Designing a minibinder against a rubrerythrin domain protein

Our target is a rubrerythrin diiron-binding domain-containing protein from Bacillales, and the sequence we use may be just one domain of it. The site is a mostly helical surface, where hydrophobic side chains lie among polar and charged ones.

Here is the target: MPLPYSALQESMRIIHDTAAGESNAEAFYRRLLELAPSEEERTIISSIRDDERRHLQILREIYLAFTGKEVQVSVPISVYNEATSYEGALKQALYTKWRMIEQAGSILAAMPTGYYQNLLAKIAVDNVAIVSKWNYLLISLLHS

And here is our starting binder, 64 residues long: EFELPEKVERELRKLLGIIDSSDDSDDSSSEILEAIYRKLKDLADEVIRNIEDYLRDRKRRRRR

Co-folded model of the target and the binder:
């Protein structure tokens, strides 16, 4: 079943906005690494950050391929309330990634079959692994 | 090193294999990706339910 052109446009907007938030994501991870209570937790957080960096690069590639335009990387924004506590930050990270997995269905359905759709499917697979890592970190904190 | 729960890791490895072996651009390819998405959503929802149950139990223990 062919998908409406507007669904692809909306998917490109979501991809753009996700990739444009890289500076905010980097600041978020930097703060988490300062707050993490152990080397094990910092290692896991670093692995998630590295995966997200790779994902954002792929999203930029997709956006360029489909629109002919580069993603406009946002100027860093002063956003201080989002990570006021380690527990709060872990919850935010968990639900944010879960919502991205929720969005993946409509994005994948809007994408033409082929190479870029497969890349997005692999990102969704990685995001489930990432959600599991956030879950582990949150449970570890709550047991301490 | 952190390790995923065995069930989650096994299912994600299966899905990656399916994605990597996909060489068809017709309707069957779309059905395969839809099935992959549904499995991913189910796994993610299970994780969310688990943590929400855990937080609810901790809250009850603290009130006692």
């Amino acid at each position: 079943m062919p998908l409406p052109y507007s669904a692809l446009q909306e998917s490109m907007r979501i991809i753009h906005d996700t990739a444009a938030g890289e500076s905010n994501a980097e600041a978020f991870y930097r703060r988490l690494l300062e707050l993490a209570p152990s080397e094990e937790e910092r290692t896991i957080i670093s692995s998630i950050r590295d995966d997200e960096r790779r994902h954002l690069q792929i999203l930029r590639e997709i956006y360029l391929a489909f629109t002919g335009k580069e993603v406009q990387v946002s100027v860093p924004i002063s956003v201080y309330n989002e990570a006021t506590s380690y527990e709060g930050a872990l919850k935010q990270a968990l639900y944010t990634k879960w919502r991205m997995i929720e969005q993946a269905g409509s994005i994948l359905a809007a994408m033409p079959t082929g190479y870029y759709q497969n890349l997005l499917a692999k990102i969704a697979v990685d995001n489930v692994a990432i959600v599991s890592k956030w879950n582990y970190l949150l449970i570890s904190l709550l047991h301490s | 090193e952190f390790e995923l729960p065995e069930k989650v890791e096994r299912e994600l490895r299966k899905l990656l294999g399916i994605i990597d072996s996909s060489d068809d651009s017709d309707d069957s390819s779309s059905e395969i990706l839809e099935a992959i998405y549904r499995k991913l959503k189910d796994l993610a929802d299970e994780v969310i339910r688990n943590i929400e149950d855990y937080l609810r139990d901790r809250k009850r223990r603290r009130r006692r």

The binder has two helices joined by a loop. The first lies against target residues including Lys122, Val125 and Ala129. The second runs from the target's Gln117, past Trp98 and Leu94, to Leu142. Every structure and every change in binding here is a computer's prediction, not an experimental observation. We make each design from the running best and compare it with that same binder.

1. We begin with Glu1→Ala, which is predicted to weaken binding greatly. The glutamate, at the binder's tip, has no lasting contact with the target, yet with alanine the binder can no longer be placed reliably. The contacts don't explain this, and we keep the starting design.

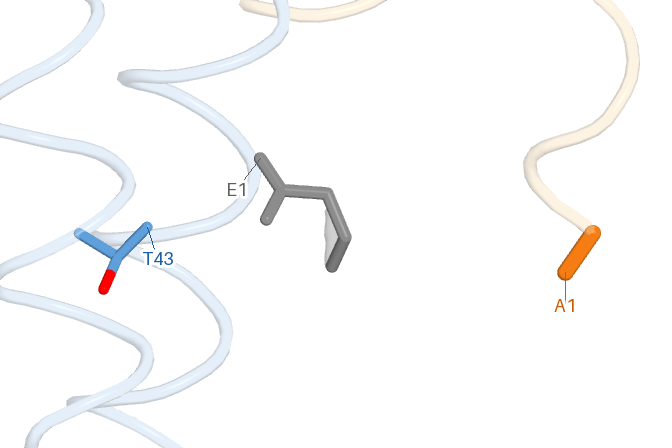
Glu1→Ala near target Thr43, with the variant laid onto the earlier pose, the old side chain in gray, the new in orange and the target in blue. The close-ups each come from a single predicted structure, whose polar contacts are dashed; the text counts only contacts that most of the models share.

2. Ser30→Leu, in the second helix, is predicted to weaken binding sharply. The serine has no regular partner on the target, and the variant's position is too uncertain to tell us what leucine does. The starting design remains the running best.

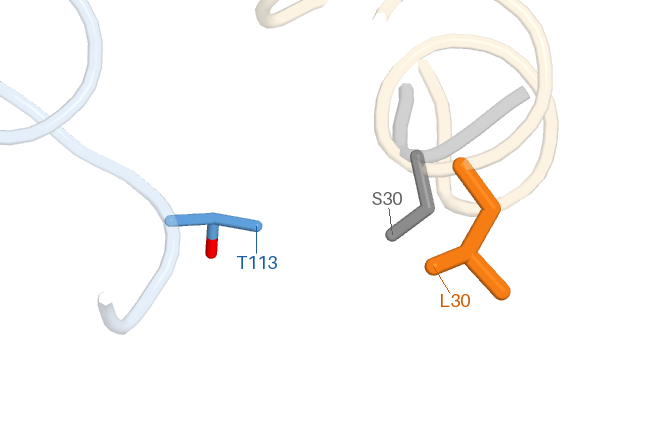
Ser30→Leu beside target Thr113.

3. Next comes Leu40→Ala, which is predicted to strengthen binding. This second-helix leucine rests against the target's Ala124, Val125 and Val128, whereas alanine only grazes the valines. But look at the rest of the binder: Leu15 now reaches target Val125, and Tyr37 meets target Ile101 and hydrogen-bonds to its backbone. Perhaps the smaller side chain lets the helices settle closer to the surface. We carry Ala40 forward.

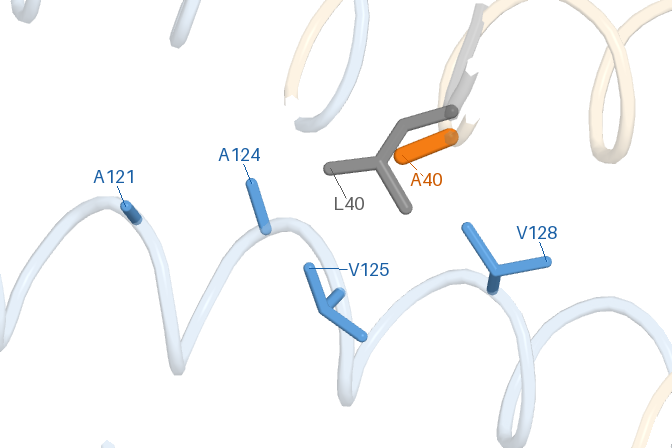
Leu40→Ala with target Ala121, Ala124, Val125 and Val128.

4. With Pro5→Phe/Ile51→Thr, binding is predicted to strengthen. In the first helix, phenylalanine leans on target Ser132, where proline had no steady contact. In the second, threonine keeps isoleucine's contact with target Leu94, gives up Leu138 and Ile139, and hydrogen-bonds to Asn135, as the binder's Asn50 now does too. The binder's Phe2 and Leu4 lose some packing. A small polar side chain plausibly suits the target's amide, but we can't divide the credit. Both substitutions join the running best.

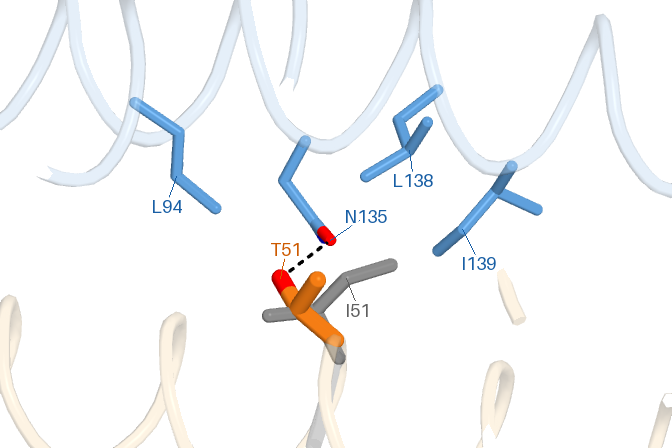
Ile51→Thr with target Leu94, Asn135, Leu138 and Ile139.

5. Ile48→Val/Arg58→Pro is predicted to leave binding about the same. Both lie in the second helix. Valine holds on to the target's Leu94 and Trp98 but lets go of Tyr95, which the binder's Glu52 now lies against. Proline loses arginine's salt bridge to target Glu87 and its contact with Leu142, while removing a positive charge near Lys91. These effects may offset one another, and we keep neither substitution.

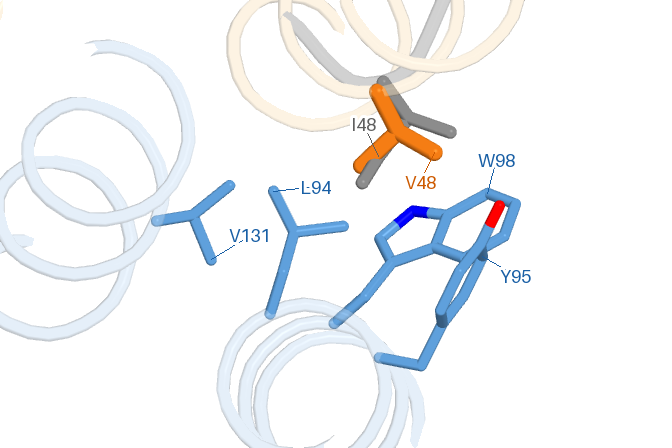
Ile48→Val with target Leu94, Tyr95, Trp98 and Val131.

6. The pair Lys41→Arg/Thr51→Gln is predicted to weaken binding. Arginine preserves lysine's salt bridge to target Glu102. Glutamine still touches target Leu94 and adds Leu138, but loses threonine's hydrogen bond to Asn135. The longer side chain may put its polar end out of position, though the arginine could also contribute. We set both aside.

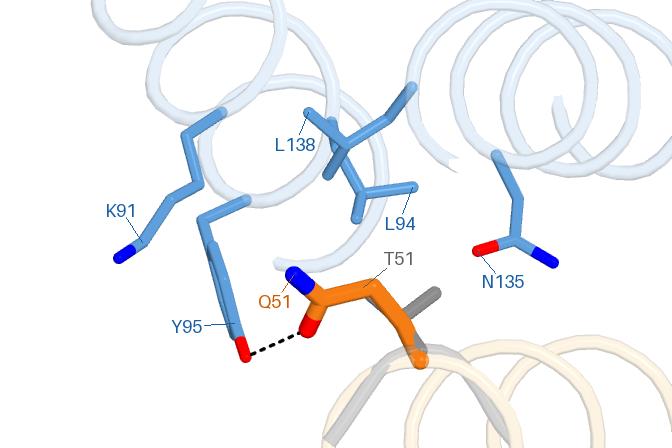
Thr51→Gln among target residues including Leu94, Asn135 and Leu138.

7. For Asp23→Glu/Arg58→Pro, predicted binding hardly moves. In the binder's loop, aspartate's hydrogen bond to target Asn118 gives way to glutamate lying against that residue and forming a salt bridge with Lys122. Proline again gives up target Glu87 and Leu142, and the binder's Leu55 loses Leu142 as well. One salt bridge may compensate for the other. The running best stands.

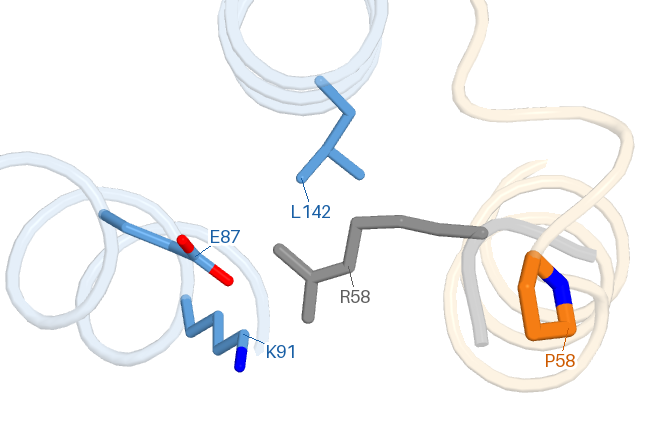
Arg58→Pro with target Glu87, Lys91 and Leu142.

8. Leu55→Tyr, late in the second helix, is predicted to make little difference to binding. Tyrosine retains leucine's contacts with target Lys91 and Leu142, extends to Leu138, and hydrogen-bonds to Glu87. So additional contacts need not mean stronger predicted binding, and we stay with leucine.

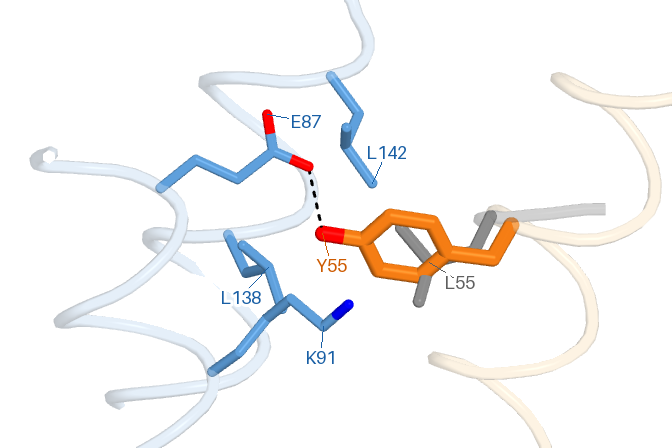
Leu55→Tyr with target Glu87, Lys91, Leu138 and Leu142.

9. Now take Ser29→His/Tyr54→Gln/Leu55→Tyr/Arg64→Gln, which is predicted to strengthen binding. Early in the second helix, serine only brushed target Thr113, while histidine rests on it and hydrogen-bonds to Asn118. The binder's Asp24 also meets target Gly114. At the far end, Gln54 stays against target Ile139 and trades tyrosine's packing on His143 for a hydrogen bond. The binder's Tyr55 again adds target Glu87 and Leu138, and position 64 has no lasting contact either way. Since Tyr55 alone changed little, the gain probably needs at least one of its companions. All four go into the running best.

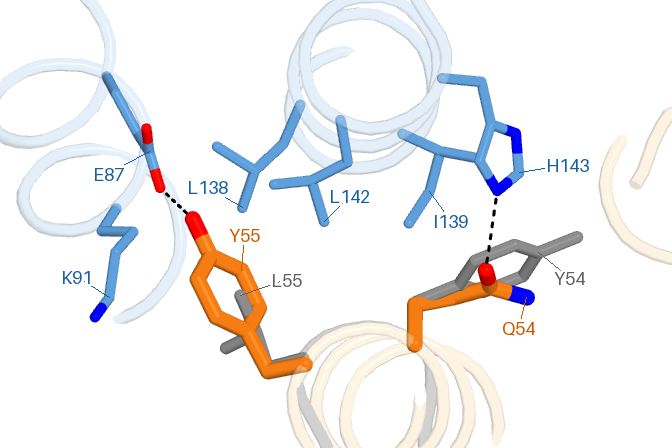
Leu55→Tyr/Tyr54→Gln among target residues including Glu87, Leu138, Ile139 and His143.

10. Ile48→Glu is predicted to weaken binding substantially. Isoleucine sits against the target's Leu94, Tyr95 and Trp98. Glutamate keeps the aromatic pair but loses Leu94, and the likely cost is pulling a charge out of water into a hydrophobic patch that accepted valine. First-helix contacts shift too, and a new salt bridge from binder Arg13 to target Asp126 does not rescue the design. We retain isoleucine.

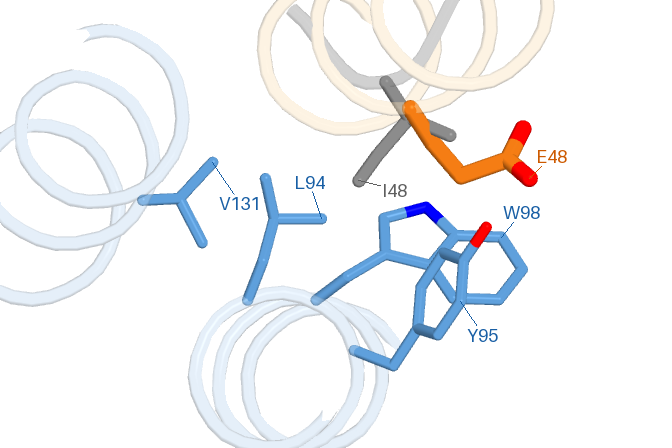
Ile48→Glu with target Leu94, Tyr95, Trp98 and Val131.

11. With Asp24→Leu/Arg60→Lys, binding is predicted to stay roughly level. The loop leucine loses aspartate's contact with target Gly114, and neither residue at position 60 engages the target steadily. In the first helix, Phe5 and Arg13 gain contacts while Leu12 and Leu15 lose some, perhaps an even exchange. Neither substitution is kept.

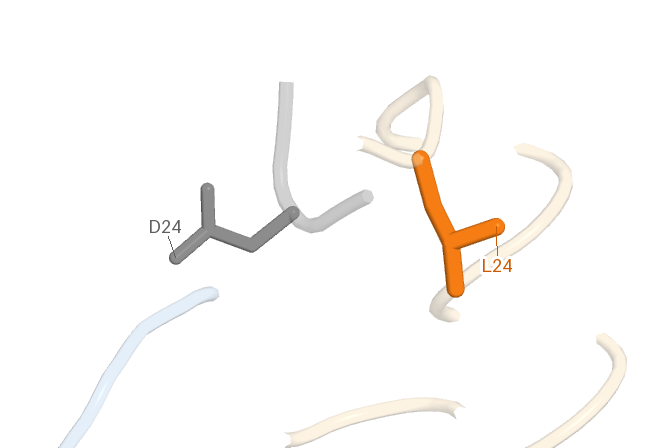
Asp24→Leu, with the old binder laid onto the new pose and no target residue near enough to draw.

12. Asp20→Tyr/Asp24→Leu/Tyr37→Leu/Tyr55→Glu is predicted to weaken binding greatly. Tyrosine at binder position 20 trades a salt bridge with target Lys122 for a hydrogen bond to the backbone of Asn118, and Leu24 loses target Gly114. Leucine at 37 still touches target Ala104 and Leu108 but, lacking a hydroxyl, drops the hydrogen bonds to the backbone of Ile101 and Glu102. Glutamate at 55 pairs with target Lys91, but leaves Leu138 and Leu142 and brings a like charge near Glu87. Any of these could matter, and we discard the set.

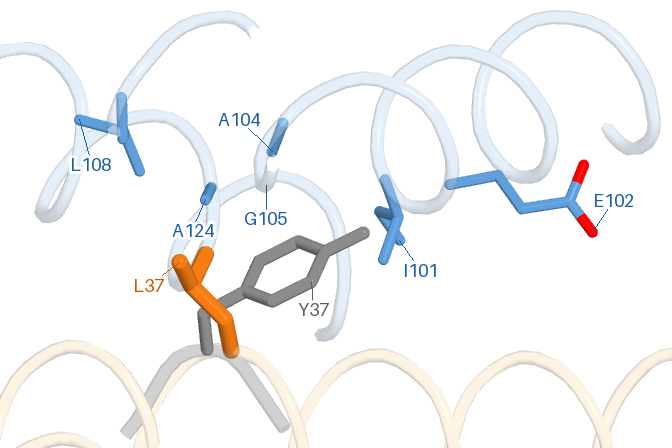
Tyr37→Leu among target residues including Ile101, Glu102, Ala104 and Leu108.

13. For Leu15→Ile/Leu43→Arg/Ile48→Asn/Tyr55→Leu, the prediction is much weaker binding. In the running best, Leu15 touches target Val125, Leu43 skims target Val128, Ile48 covers the patch around target Trp98, and Tyr55 bonds to target Glu87. The variant has no trustworthy placement, so we can't read its contacts. Putting asparagine and arginine against hydrophobic surface is a reasonable suspect, but neither is tested alone. Nothing carries forward.

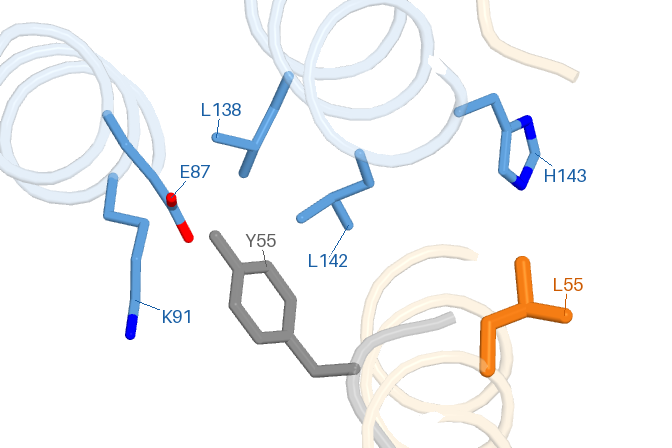
Tyr55→Leu, with the variant laid onto the earlier pose, near target Glu87, Lys91, Leu138, Leu142 and His143.

14. Glu1→Ser/Asp42→Glu/Thr51→Asn/Gln54→Tyr is predicted to leave binding essentially unchanged. Binder position 1 still only grazes the target, and 42 has no steady partner. Asparagine at 51 preserves both the contact with target Leu94 and the hydrogen bond to Asn135, which fits a preference for a short polar residue. Tyrosine at 54 returns to lying against target His143 without the hydrogen bond, and binder Lys41 loses its salt bridge to target Glu102. We keep the running best.

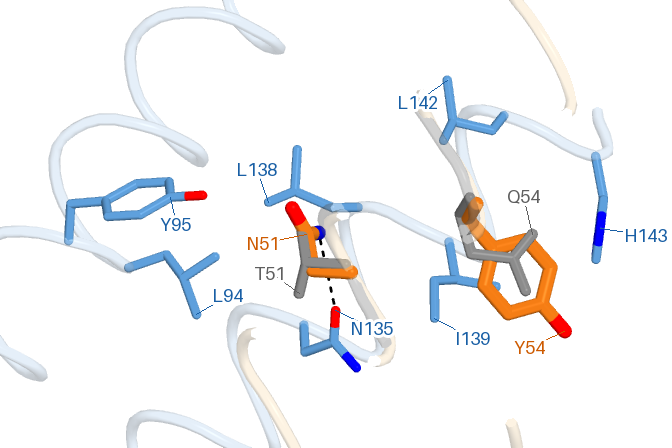
Thr51→Asn/Gln54→Tyr among target residues including Leu94, Asn135, Ile139 and His143.

15. Arg61→Tyr has no clear effect on predicted binding. Neither side chain, near the end of the second helix, makes lasting contact. The binder's Phe5 picks up target Tyr136, apparently to little benefit, and we don't adopt the substitution.

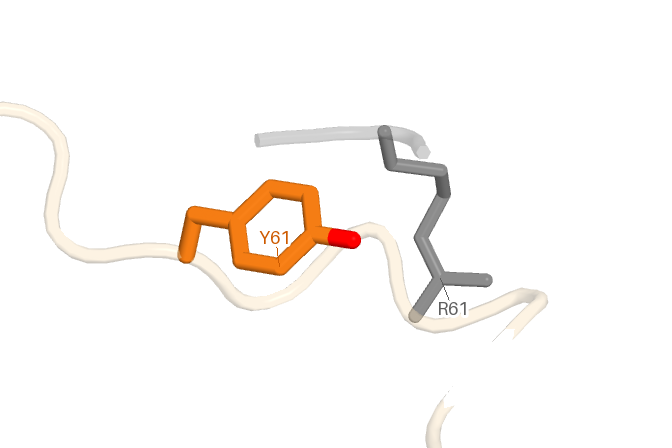
Arg61→Tyr, with the old binder laid onto the new pose and no target residue close enough to show.

16. With Ala44→Ile/Asp45→Gln, binding is predicted to weaken sharply. Alanine, midway along the second helix, touches target Val128, and isoleucine adds Trp98, Ile101 and Val131. Glutamine lies against target Trp98 but loses aspartate's hydrogen bond to it. Farther away, binder Tyr37 and Gln54 lose their hydrogen bonds to target Glu102 and His143, respectively. Extra bulk may be nudging the helix out of place, although the change at 45 could matter as much. Both are dropped.

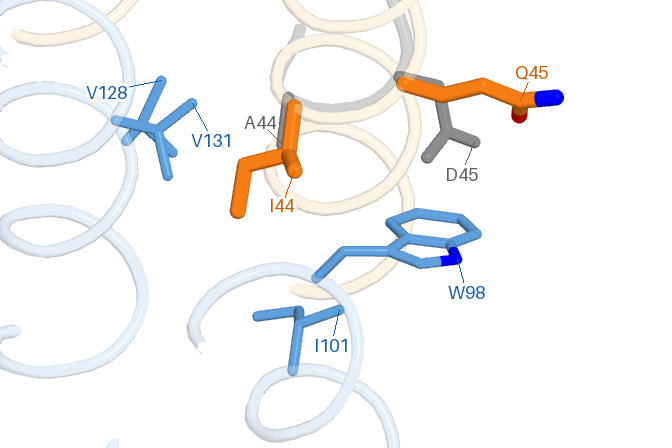
Ala44→Ile/Asp45→Gln with target Trp98, Ile101, Val128 and Val131.

17. Glu9→Gln/Ser25→Asp is predicted to leave binding much as it is. Neither original residue has a steady partner. Glutamine, in the first helix, gains a hydrogen bond to target Ser132, while the loop aspartate stays unengaged. The new bond may do little more than replace one to water, and the running best is unchanged.

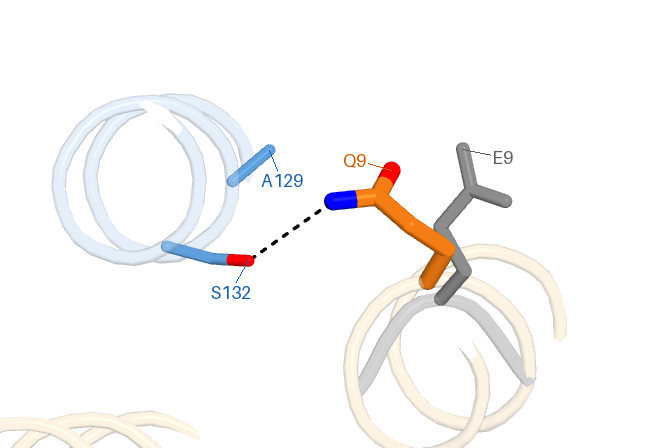
Glu9→Gln with target Ala129 and Ser132.

18. Leu12→Tyr/Lys41→Val/Leu43→Val/Ala44→Leu is predicted to weaken binding. Tyrosine at binder position 12 loses target Val128 but hydrogen-bonds to Asp126. Valine at 41 forfeits the salt bridge to target Glu102, while valine at 43 sits more firmly on Val128. Leucine at 44 leaves target Val128 for Trp98, Ile101 and Val131, and the binder's Asp45, Ile48 and Thr51 all lose interactions. Crowding at 44 is again plausible, though not isolated, and we keep none of these.

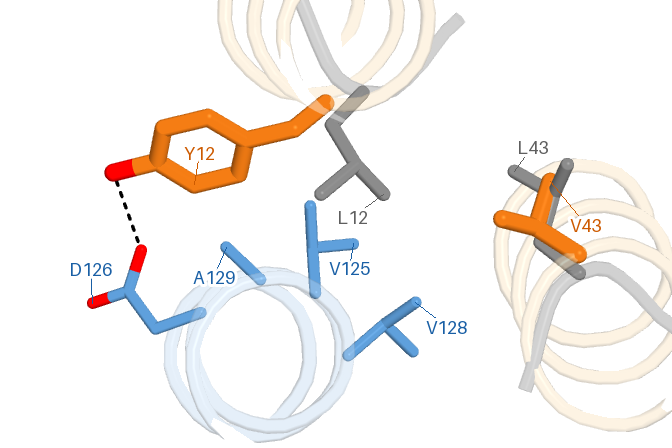
Leu12→Tyr/Leu43→Val with target Val125, Asp126, Val128 and Ala129.

The best overall is design 9, which is predicted to bind far more strongly than the start. It carries Pro5→Phe/Ser29→His/Leu40→Ala/Ile51→Thr/Tyr54→Gln/Leu55→Tyr/Arg64→Gln.

Here is its sequence: EFELFEKVERELRKLLGIIDSSDDSDDSHSEILEAIYRKAKDLADEVIRNTEDQYRDRKRRRRQ

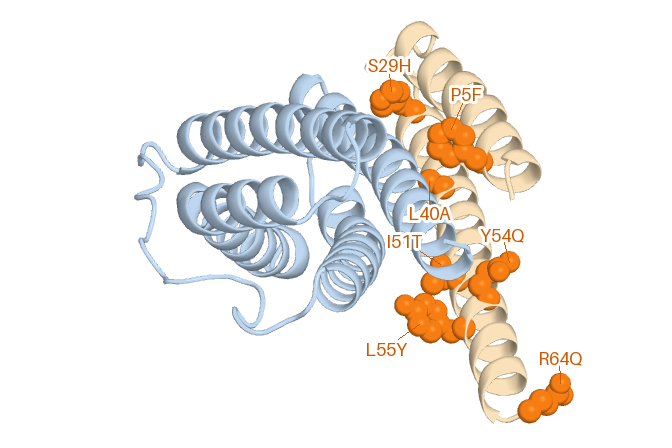
The whole final complex, with the target in pale blue, the binder in pale orange and side chains that differ from the start as orange spheres.

So what does this target want? The predictions favor a hydrophobic center with modest bulk. Binder Leu12, Leu15 and Leu16 gather around target Val125, and isoleucine, or perhaps valine, at binder position 48 covers target Leu94 and Trp98. Alanine is favored over leucine at 40 and, less certainly, over larger residues at 44.

Around that center, the predictions favor well-placed polar groups, though the evidence comes mostly from combined substitutions. Binder Tyr37 reaches the target's backbone, Asp45 bonds to target Trp98, and threonine or asparagine at 51 meets target Asn135. The binder's Asp20 and Lys41 complement the target's Lys122 and Glu102. Its Phe5, His29, Gln54 and Tyr55 line the edges, with none shown to help alone.

The predictions argue against a negative charge at binder position 48, bulk at 40 or 44, and, for unexplained reasons, alanine at 1 or leucine at 30. They give little reward for changes at 60 and 61, or for simply adding contacts at the rim.